Client: The target is a DUF721 domain-containing protein from Bacteroidota: MRKSYPQSIDQVVNEYLKALKIDKKLLEIRTANRWDEIIGKKIANATTKIYVEKQKLYVFISSPVIKQELFIIKDGIIKRFNELAGEQLINDIIFK

The starting binder is this nanobody: QVQLVESGGGLVQTGGSLRLSCAASGRTFSLYSMGWFRQAPGKEREFVSSINSDDGSTFYANSVKGRFTISRDNAKNTVYLQMNSLKAEDTAVYYCAATALVLGGLVRPSDYHYWGQGTQVTVSS

Structure prediction before any mutation:
Amino acid sequence: MRKSYPQSIDQVVNEYLKALKIDKKLLEIRTANRWDEIIGKKIANATTKIYVEKQKLYVFISSPVIKQELFIIKDGIIKRFNELAGEQLINDIIFK
Amino acid sequence: QVQLVESGGGLVQTGGSLRLSCAASGRTFSLYSMGWFRQAPGKEREFVSSINSDDGSTFYANSVKGRFTISRDNAKNTVYLQMNSLKAEDTAVYYCAATALVLGGLVRPSDYHYWGQGTQVTVSS
Repeated sequence: MRKSYPQSIDQVVNEYLKALKIDKKLLEIRTANRWDEIIGKKIANATTKIYVEKQKLYVFISSPVIKQELFIIKDGIIKRFNELAGEQLINDIIFK
Repeated sequence: QVQLVESGGGLVQTGGSLRLSCAASGRTFSLYSMGWFRQAPGKEREFVSSINSDDGSTFYANSVKGRFTISRDNAKNTVYLQMNSLKAEDTAVYYCAATALVLGGLVRPSDYHYWGQGTQVTVSS
């Protein structure tokens, strides 16, 4: 009645990795929901969609003028986003 | 994008007052948080004061709290620094700065993306 050690170890590792991905995704969502704290309500109101995928923050901006200003300060936004999250969640921002 | 030009610096006696102005050119001034920094010879640029674009809240370095007041006039695209009870230690080049960021006290020079050329303030006894 030996339990299948390779299957049991693989199952434990996979469940651990799944839990880590869920925790990270929740942190990404919570941090993204605090976008207005980083750039203010005026710019947040011009943001139609925002999410994190593969360590990139995707920001959809309805105003070309605001999009241009955010691009200029991109590195500052990345720093503030990661500070707010408490870890390195993103390394780039994609403006759509 | 914005261009910033400071004015109002000069020579003043200890205990005196000066009002610095920073005129911003370009559109969207109301989107920017504004800051004042200063740099004495041989020293690093240090934070003086900031005013948040989102809620208008203000922050001051401890060395100037109670003596300096930052304000802004969005209709004139201008931010001001009223400096009262000036001391010799306030002698420096004063720089105006702008950013679209709002998080934190905006106390670091790296928080700001647009800078003026500076105006000299000299306080003599």

Consultant: All structures and binding outcomes here are computational estimates, and none has been measured.

Client: Numbering each chain sequentially, does changing the nanobody's serine 53 to proline and valine 102 to histidine improve recognition of the target?

Consultant: Yes, predicted recognition improves. In CDR2, Ser53 only grazes target Lys42, whereas Pro53 hydrogen-bonds to it through its backbone. In CDR3, His102 keeps valine's backbone bond to target Ile38 and adds a bond to Gly40. These gains may outweigh lost links to target Arg80 and Glu83. This candidate becomes the incumbent, the design to build on.

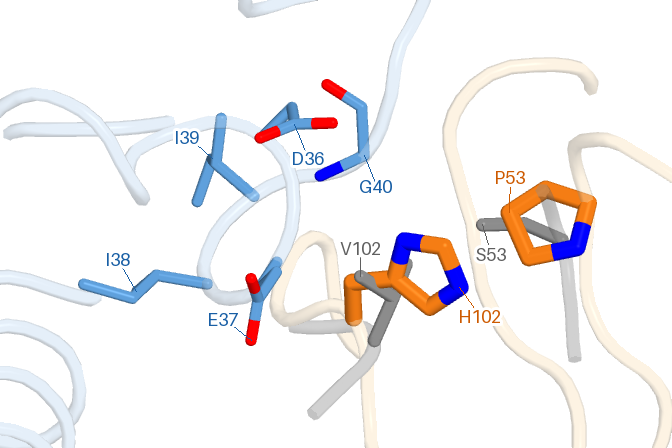
Valine 102 to histidine and serine 53 to proline, with old side chains gray, new ones orange and target Asp36 to Gly40 blue. Throughout, dashed lines are the polar contacts of just the one model drawn; the text follows the consensus of the predictions, so the two can differ.

Client: Is binding lower or higher after alanine 100 to leucine and histidine 102 to isoleucine?

Consultant: Neither; it is predicted to be essentially the same. Leu100 packs against target Ile43, Glu69 and Ile73, where alanine made only faint contacts. Ile102 loses the Gly40 bond, however, and binder Ser30 loses its bond to target Lys42. The effects may cancel, and the incumbent stays.

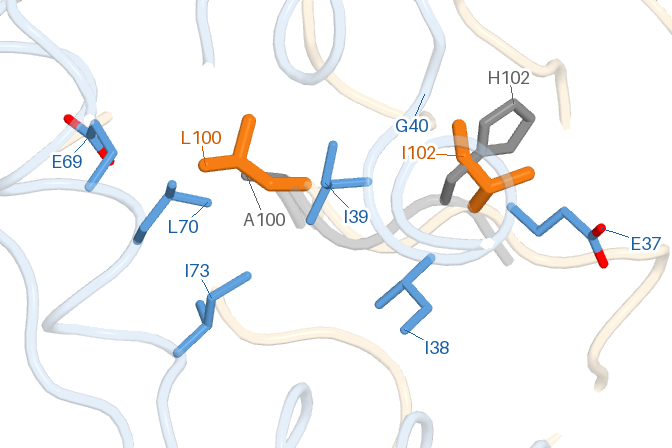
Histidine 102 to isoleucine and alanine 100 to leucine, with target Ile38, Gly40, Glu69 and Ile73.

Client: Say whether proline 53 to serine with histidine 102 to threonine raises binding.

Consultant: It doesn't; it lowers predicted binding. Ser53 gives up the backbone bond to target Lys42, while Thr102 bonds to the backbones of Ile38 and Gly40. Links to target Arg80 and Glu83 even return. Losing proline's rigidity could be the cost, though neither substitution is isolated. Pro53 and His102 remain.

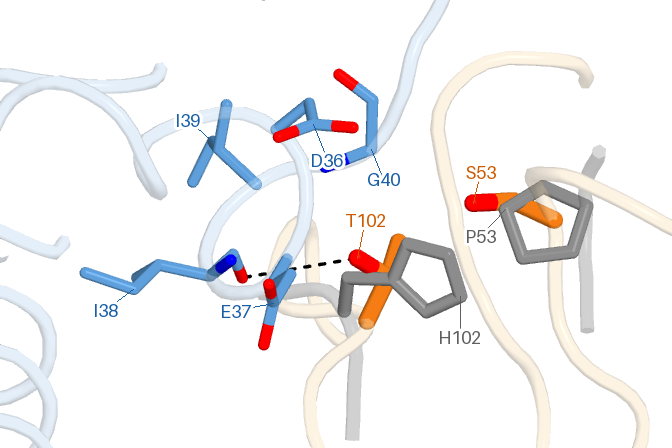
Histidine 102 to threonine and proline 53 to serine, with target Asp36 to Gly40.

Client: Do leucine 101 to isoleucine, histidine 102 to valine and valine 107 to alanine improve recognition?

Consultant: No; predicted recognition is about the same. Ile101 keeps leucine's packing on target Ile73, Gly76 and Ile77 and also reaches Arg80. Val102 trades its Gly40 contacts for packing on Ile38 and a backbone bond to Arg80. Position 107 has no stable contact either way. None is carried forward.

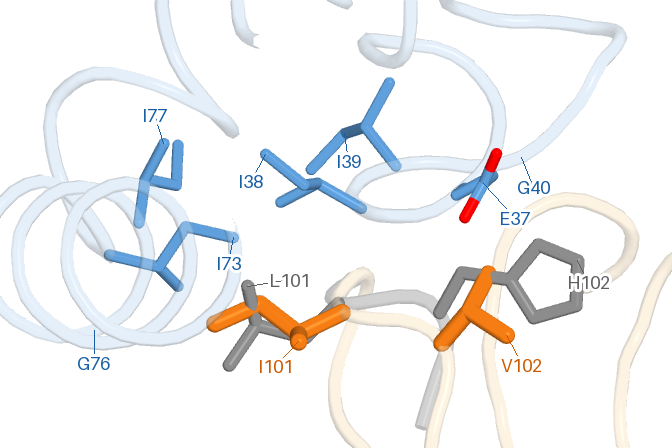
Histidine 102 to valine and leucine 101 to isoleucine, with target Ile38, Ile39, Ile73 and Ile77.

Client: Is binding lower or higher after valine 107 to alanine and serine 110 to glutamate?

Consultant: Higher, by prediction, so both join the incumbent. Ala107 still makes no lasting contact, but Glu110 brushes target Lys79, which serine did not, and binder His102 gains a backbone bond to Arg80. An acidic side chain plausibly suits this positively charged patch, although such light contact explains little.

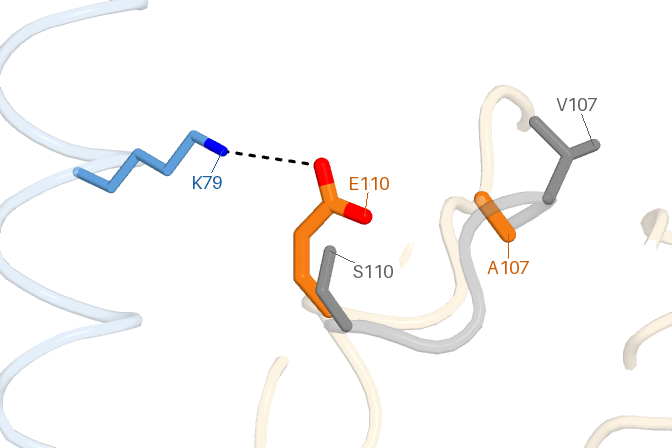
Serine 110 to glutamate and valine 107 to alanine, with target Lys79.

Client: Say whether leucine 101 to isoleucine, histidine 102 to glutamine and leucine 103 to isoleucine raise binding.

Consultant: They don't; predicted binding falls sharply, and the incumbent stands. Ile101 adds packing on target Arg80, Gln102 adds packing on Glu37 and Ile38, and Ile103 skims Arg80 as leucine did. These contacts don't explain the drop. Branching next to the backbone at 103 might strain the loop.

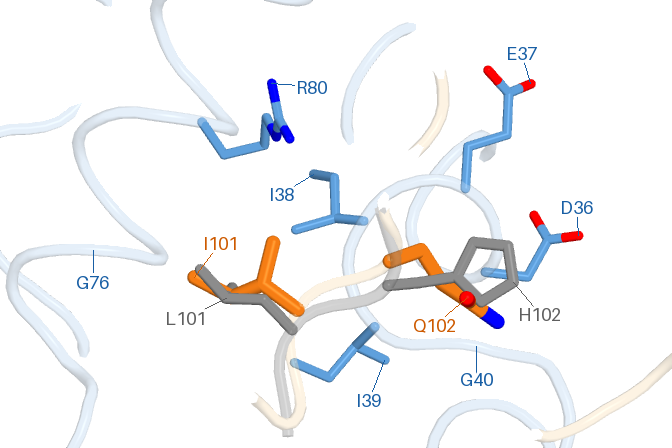
Histidine 102 to glutamine and leucine 101 to isoleucine, with target Glu37 to Gly40, Gly76 and Arg80.

Client: Does recognition improve with leucine 101 to valine, arginine 108 to threonine and histidine 113 to phenylalanine?

Consultant: No, predicted recognition worsens greatly. Valine seems too short to reproduce leucine's packing on target Ile73, Gly76 and Ile77. Thr108 removes a positive charge near target Lys79 but makes no stable contact, and Phe113 adds Gly76 to histidine's Ile73 contact. Neither apparently compensates, so all three are dropped.

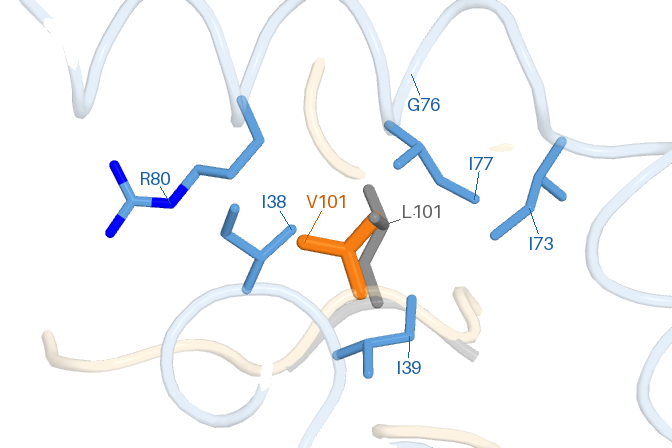
Leucine 101 to valine, with target Ile73, Gly76, Ile77 and Arg80.

Client: Is binding lower or higher after serine 30 to arginine, threonine 99 to serine and tyrosine 114 to arginine?

Consultant: Much lower, as modelled. In CDR1, Arg30 loses the backbone bond to target Lys42, perhaps through charge repulsion. Ser99 loses a faint contact with target Ile73. Arg114 replaces tyrosine's hydrogen bond to target Glu69 with a salt bridge, but binder Gln1 lets go of that glutamate. The incumbent holds.

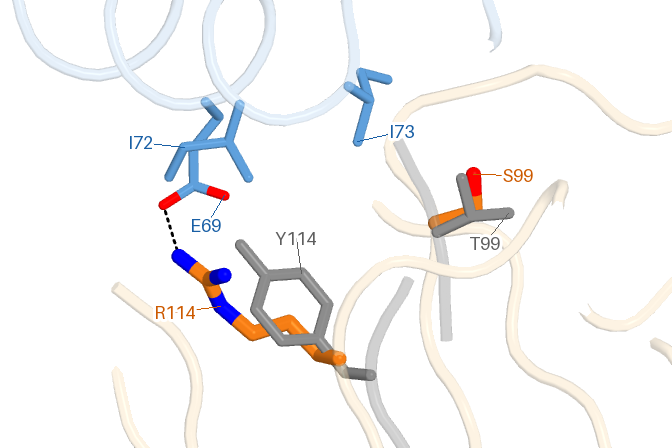
Tyrosine 114 to arginine and threonine 99 to serine, with target Glu69, Ile72 and Ile73.

Client: Say whether leucine 31 to arginine with leucine 103 to isoleucine raises binding.

Consultant: It doesn't; it lowers predicted binding steeply. Leu31 rests against target Lys42, whereas Arg31, possibly repelled, only grazes Val65 and Ile66. Ile103 loses leucine's light touch on Arg80, and binder Gln1 and Tyr114 lose their bonds to target Glu69. Ile103 now features in two large losses, though never alone. Both leucines stay.

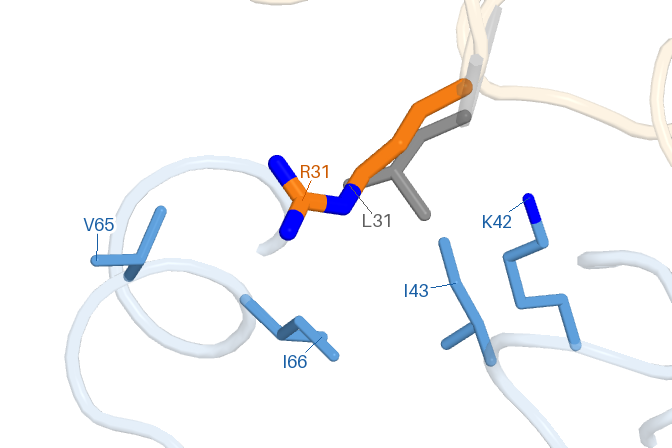
Leucine 31 to arginine, with target Lys42, Ile43, Val65 and Ile66.

Client: Does histidine 102 to valine on its own improve recognition?

Consultant: Yes, predicted recognition improves, and Val102 enters the incumbent. It keeps the backbone bonds to target Ile38 and Arg80 and packs on Ile38 and Ile39, where histidine lay on Ile39 and Gly40. Binder Leu31 also gains contact with target Ile43. A compact hydrophobic group seems to suit these isoleucines, hinting that the first candidate's gain came from Pro53.

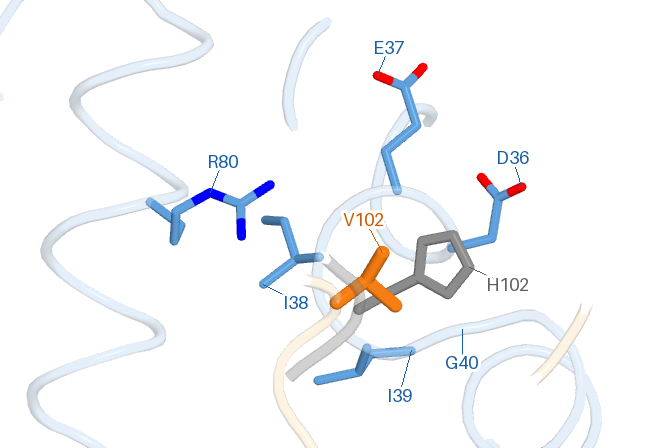
Histidine 102 to valine, with target Ile38, Ile39, Gly40 and Arg80.

Client: Is binding lower or higher after serine 30 to threonine, valine 102 to glycine and leucine 103 to phenylalanine?

Consultant: Lower, by prediction. Gly102 keeps the backbone bond to target Ile38 but loses valine's packing and the Arg80 bond, and may loosen the loop. Thr30 gains a backbone bond to target Lys42, and Phe103 gains contacts with Ile38 and Arg80, apparently without making up the difference. The incumbent is unchanged.

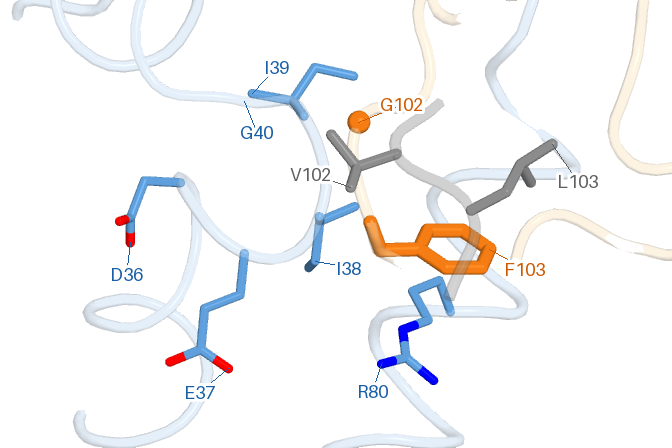
Valine 102 to glycine and leucine 103 to phenylalanine, with target Ile38, Ile39 and Arg80.

Client: Say whether threonine 28 to serine with aspartate 54 to glutamate raises binding.

Consultant: It doesn't; it lowers predicted binding. Ser28 loses threonine's faint contacts with target Val65 and Glu69. Glu54 keeps aspartate's contacts with target Gly40 and Lys41 and adds a bond to the Lys42 backbone. With more gained than lost, the contacts offer no clear explanation. Thr28 and Asp54 stay.

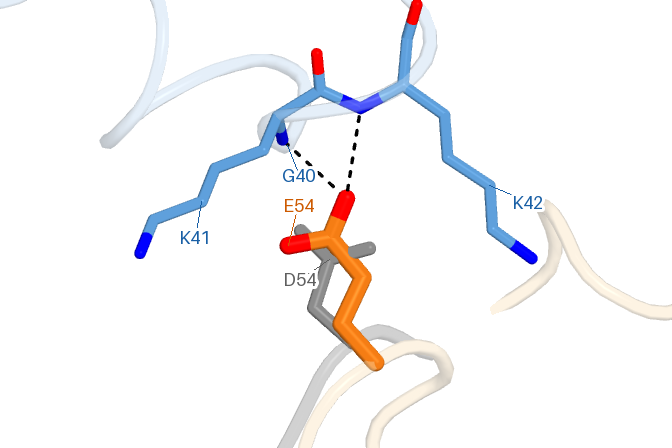
Aspartate 54 to glutamate, with target Gly40, Lys41 and Lys42.

Client: Do serine 33 to asparagine, alanine 100 to leucine and leucine 101 to isoleucine improve recognition?

Consultant: Yes, predicted recognition improves, and all three are kept. Leu100 fills space against target Ile43, Glu69 and Ile73, while Ile101 shifts from Ile73 toward Arg80, retaining Gly76 and Ile77. Position 33 has no stable contact before or after. Leu100 and Ile101 each appeared in a neutral candidate, so they may work best together, covering adjacent hydrophobic patches.

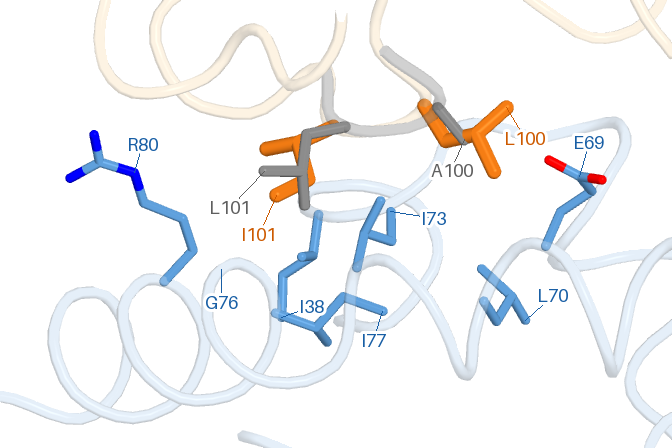
Leucine 101 to isoleucine and alanine 100 to leucine, with target Glu69, Ile73, Ile77 and Arg80.

Client: Is binding lower or higher after threonine 28 to arginine, leucine 100 to aspartate and isoleucine 101 to leucine?

Consultant: Far lower, by prediction, and the complex cannot be modelled reliably, so the new contacts are unknown. Thr28 and Leu100 both lie against target Glu69 in the incumbent, which stands. Aspartate at 100 would put a negative charge beside that glutamate and among isoleucines, making it the likeliest culprit, especially as Leu101 is tolerated in earlier designs.

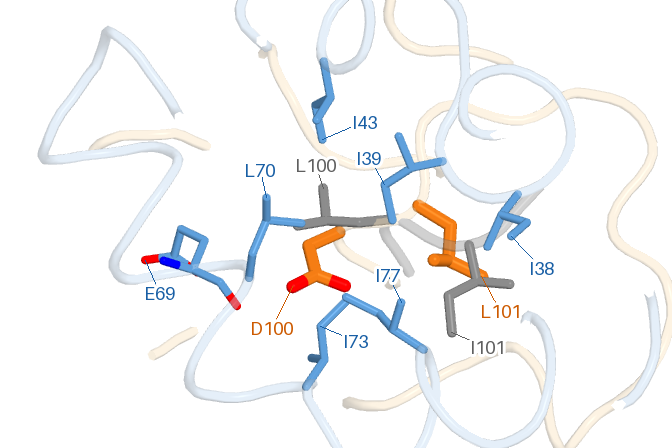
Isoleucine 101 to leucine and leucine 100 to aspartate, laid onto the incumbent's pose, with target Ile43, Glu69, Ile73 and Ile77.

Client: Say whether valine 102 to leucine with aspartate 111 to tyrosine raises binding.

Consultant: It doesn't; predicted binding drops heavily. Leu102 matches valine's contacts. Tyr111 spreads over target Gly76, Lys79 and Arg80 and bonds to Glu83, but forfeits aspartate's salt bridge to Arg80. Binder Leu103 also loses its hold on target Glu37, Arg80 and Leu84. Extra surface seems a poor trade for that charge pair, and neither substitution is kept.

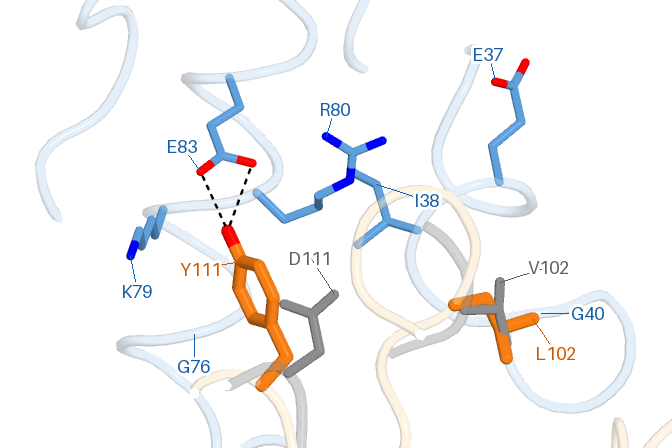
Valine 102 to leucine and aspartate 111 to tyrosine, with target Ile38, Lys79, Arg80 and Glu83.

Client: Does leucine 31 to phenylalanine with leucine 103 to aspartate improve recognition?

Consultant: No, predicted recognition is much worse. Phe31 keeps the contact with target Ile66 and adds Lys42. Asp103 loses leucine's packing on target Glu37, Arg80 and Leu84 and its backbone bond to Glu37, and only skims Arg80. A carboxylate probably fits badly between a glutamate and a leucine. The incumbent remains.

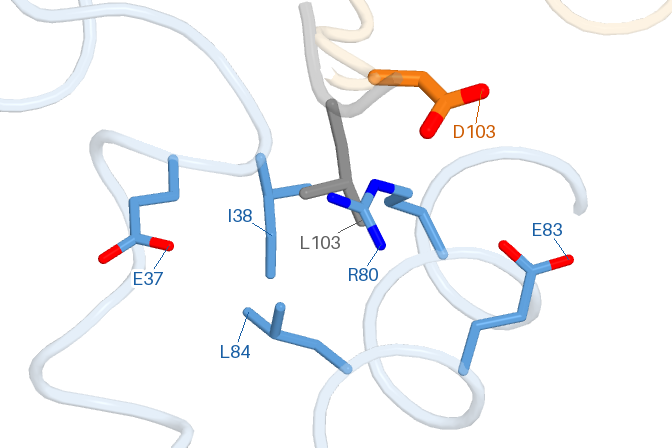
Leucine 103 to aspartate, with target Glu37, Arg80 and Leu84.

Client: Is binding lower or higher after isoleucine 101 to valine and histidine 113 to phenylalanine?

Consultant: Lower, as computed, so neither is adopted. Val101 retains target Arg80 but no longer reaches Gly76 or Ile77, while Phe113 again covers Ile73 and Gly76. Valine looks too small here, although it never appears without Phe113, which could share the blame.

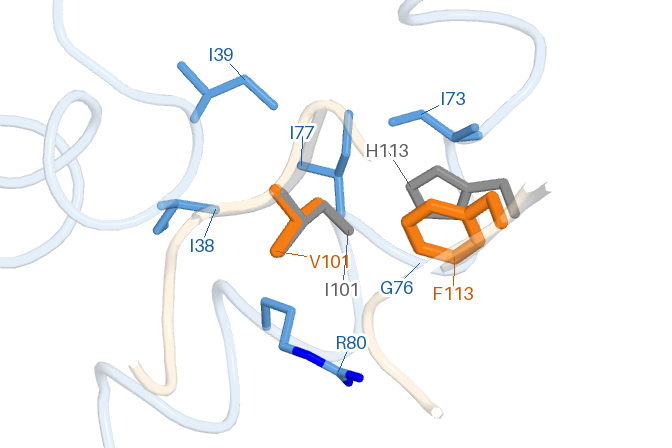
Isoleucine 101 to valine and histidine 113 to phenylalanine, with target Ile73, Gly76, Ile77 and Arg80.

Client: Which design is best overall?

Consultant: The incumbent carrying Asn33, Pro53, Leu100, Ile101, Ala107 and Glu110. It has a confidently modelled interface and is predicted to bind far better than the start: QVQLVESGGGLVQTGGSLRLSCAASGRTFSLYNMGWFRQAPGKEREFVSSINPDDGSTFYANSVKGRFTISRDNAKNTVYLQMNSLKAEDTAVYYCAATLIVLGGLARPEDYHYWGQGTQVTVSS

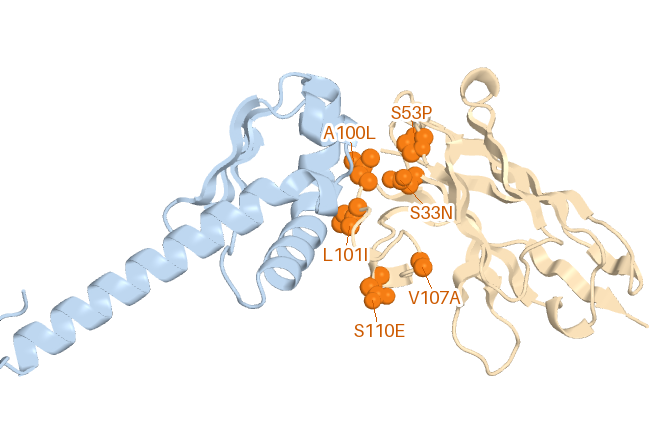
The whole final complex, target pale blue and binder pale orange, with side chains that differ from the start as orange spheres.

Client: What does this target want from a binder?

Consultant: The predictions favor a hydrophobic CDR3 stretch across the target's isoleucine-rich helices. That means leucine at 100 against Ile43 and Ile73, isoleucine at 101 against Gly76 and Ile77, compact valine at 102 with its backbone bonded to Ile38, and leucine at 103 against Arg80 and Leu84.

Around that core, they favor matched charges, with binder Asp111, Arg108 and Asp54 pairing with target Arg80, Glu83 and Lys42, respectively. Binder Gln1 and Tyr32 hydrogen-bond to target Glu69, while Leu31 and His113 cover target Ile66 and Ile73. Pro53 and Glu110 appear helpful too.

They disfavor aspartate at 100 or 103, isoleucine at 103, shrinking 101 or 102, arginine at 30 or 31 near target Lys42, and giving up the acid at 111. Each of those warnings is an inference from combined substitutions.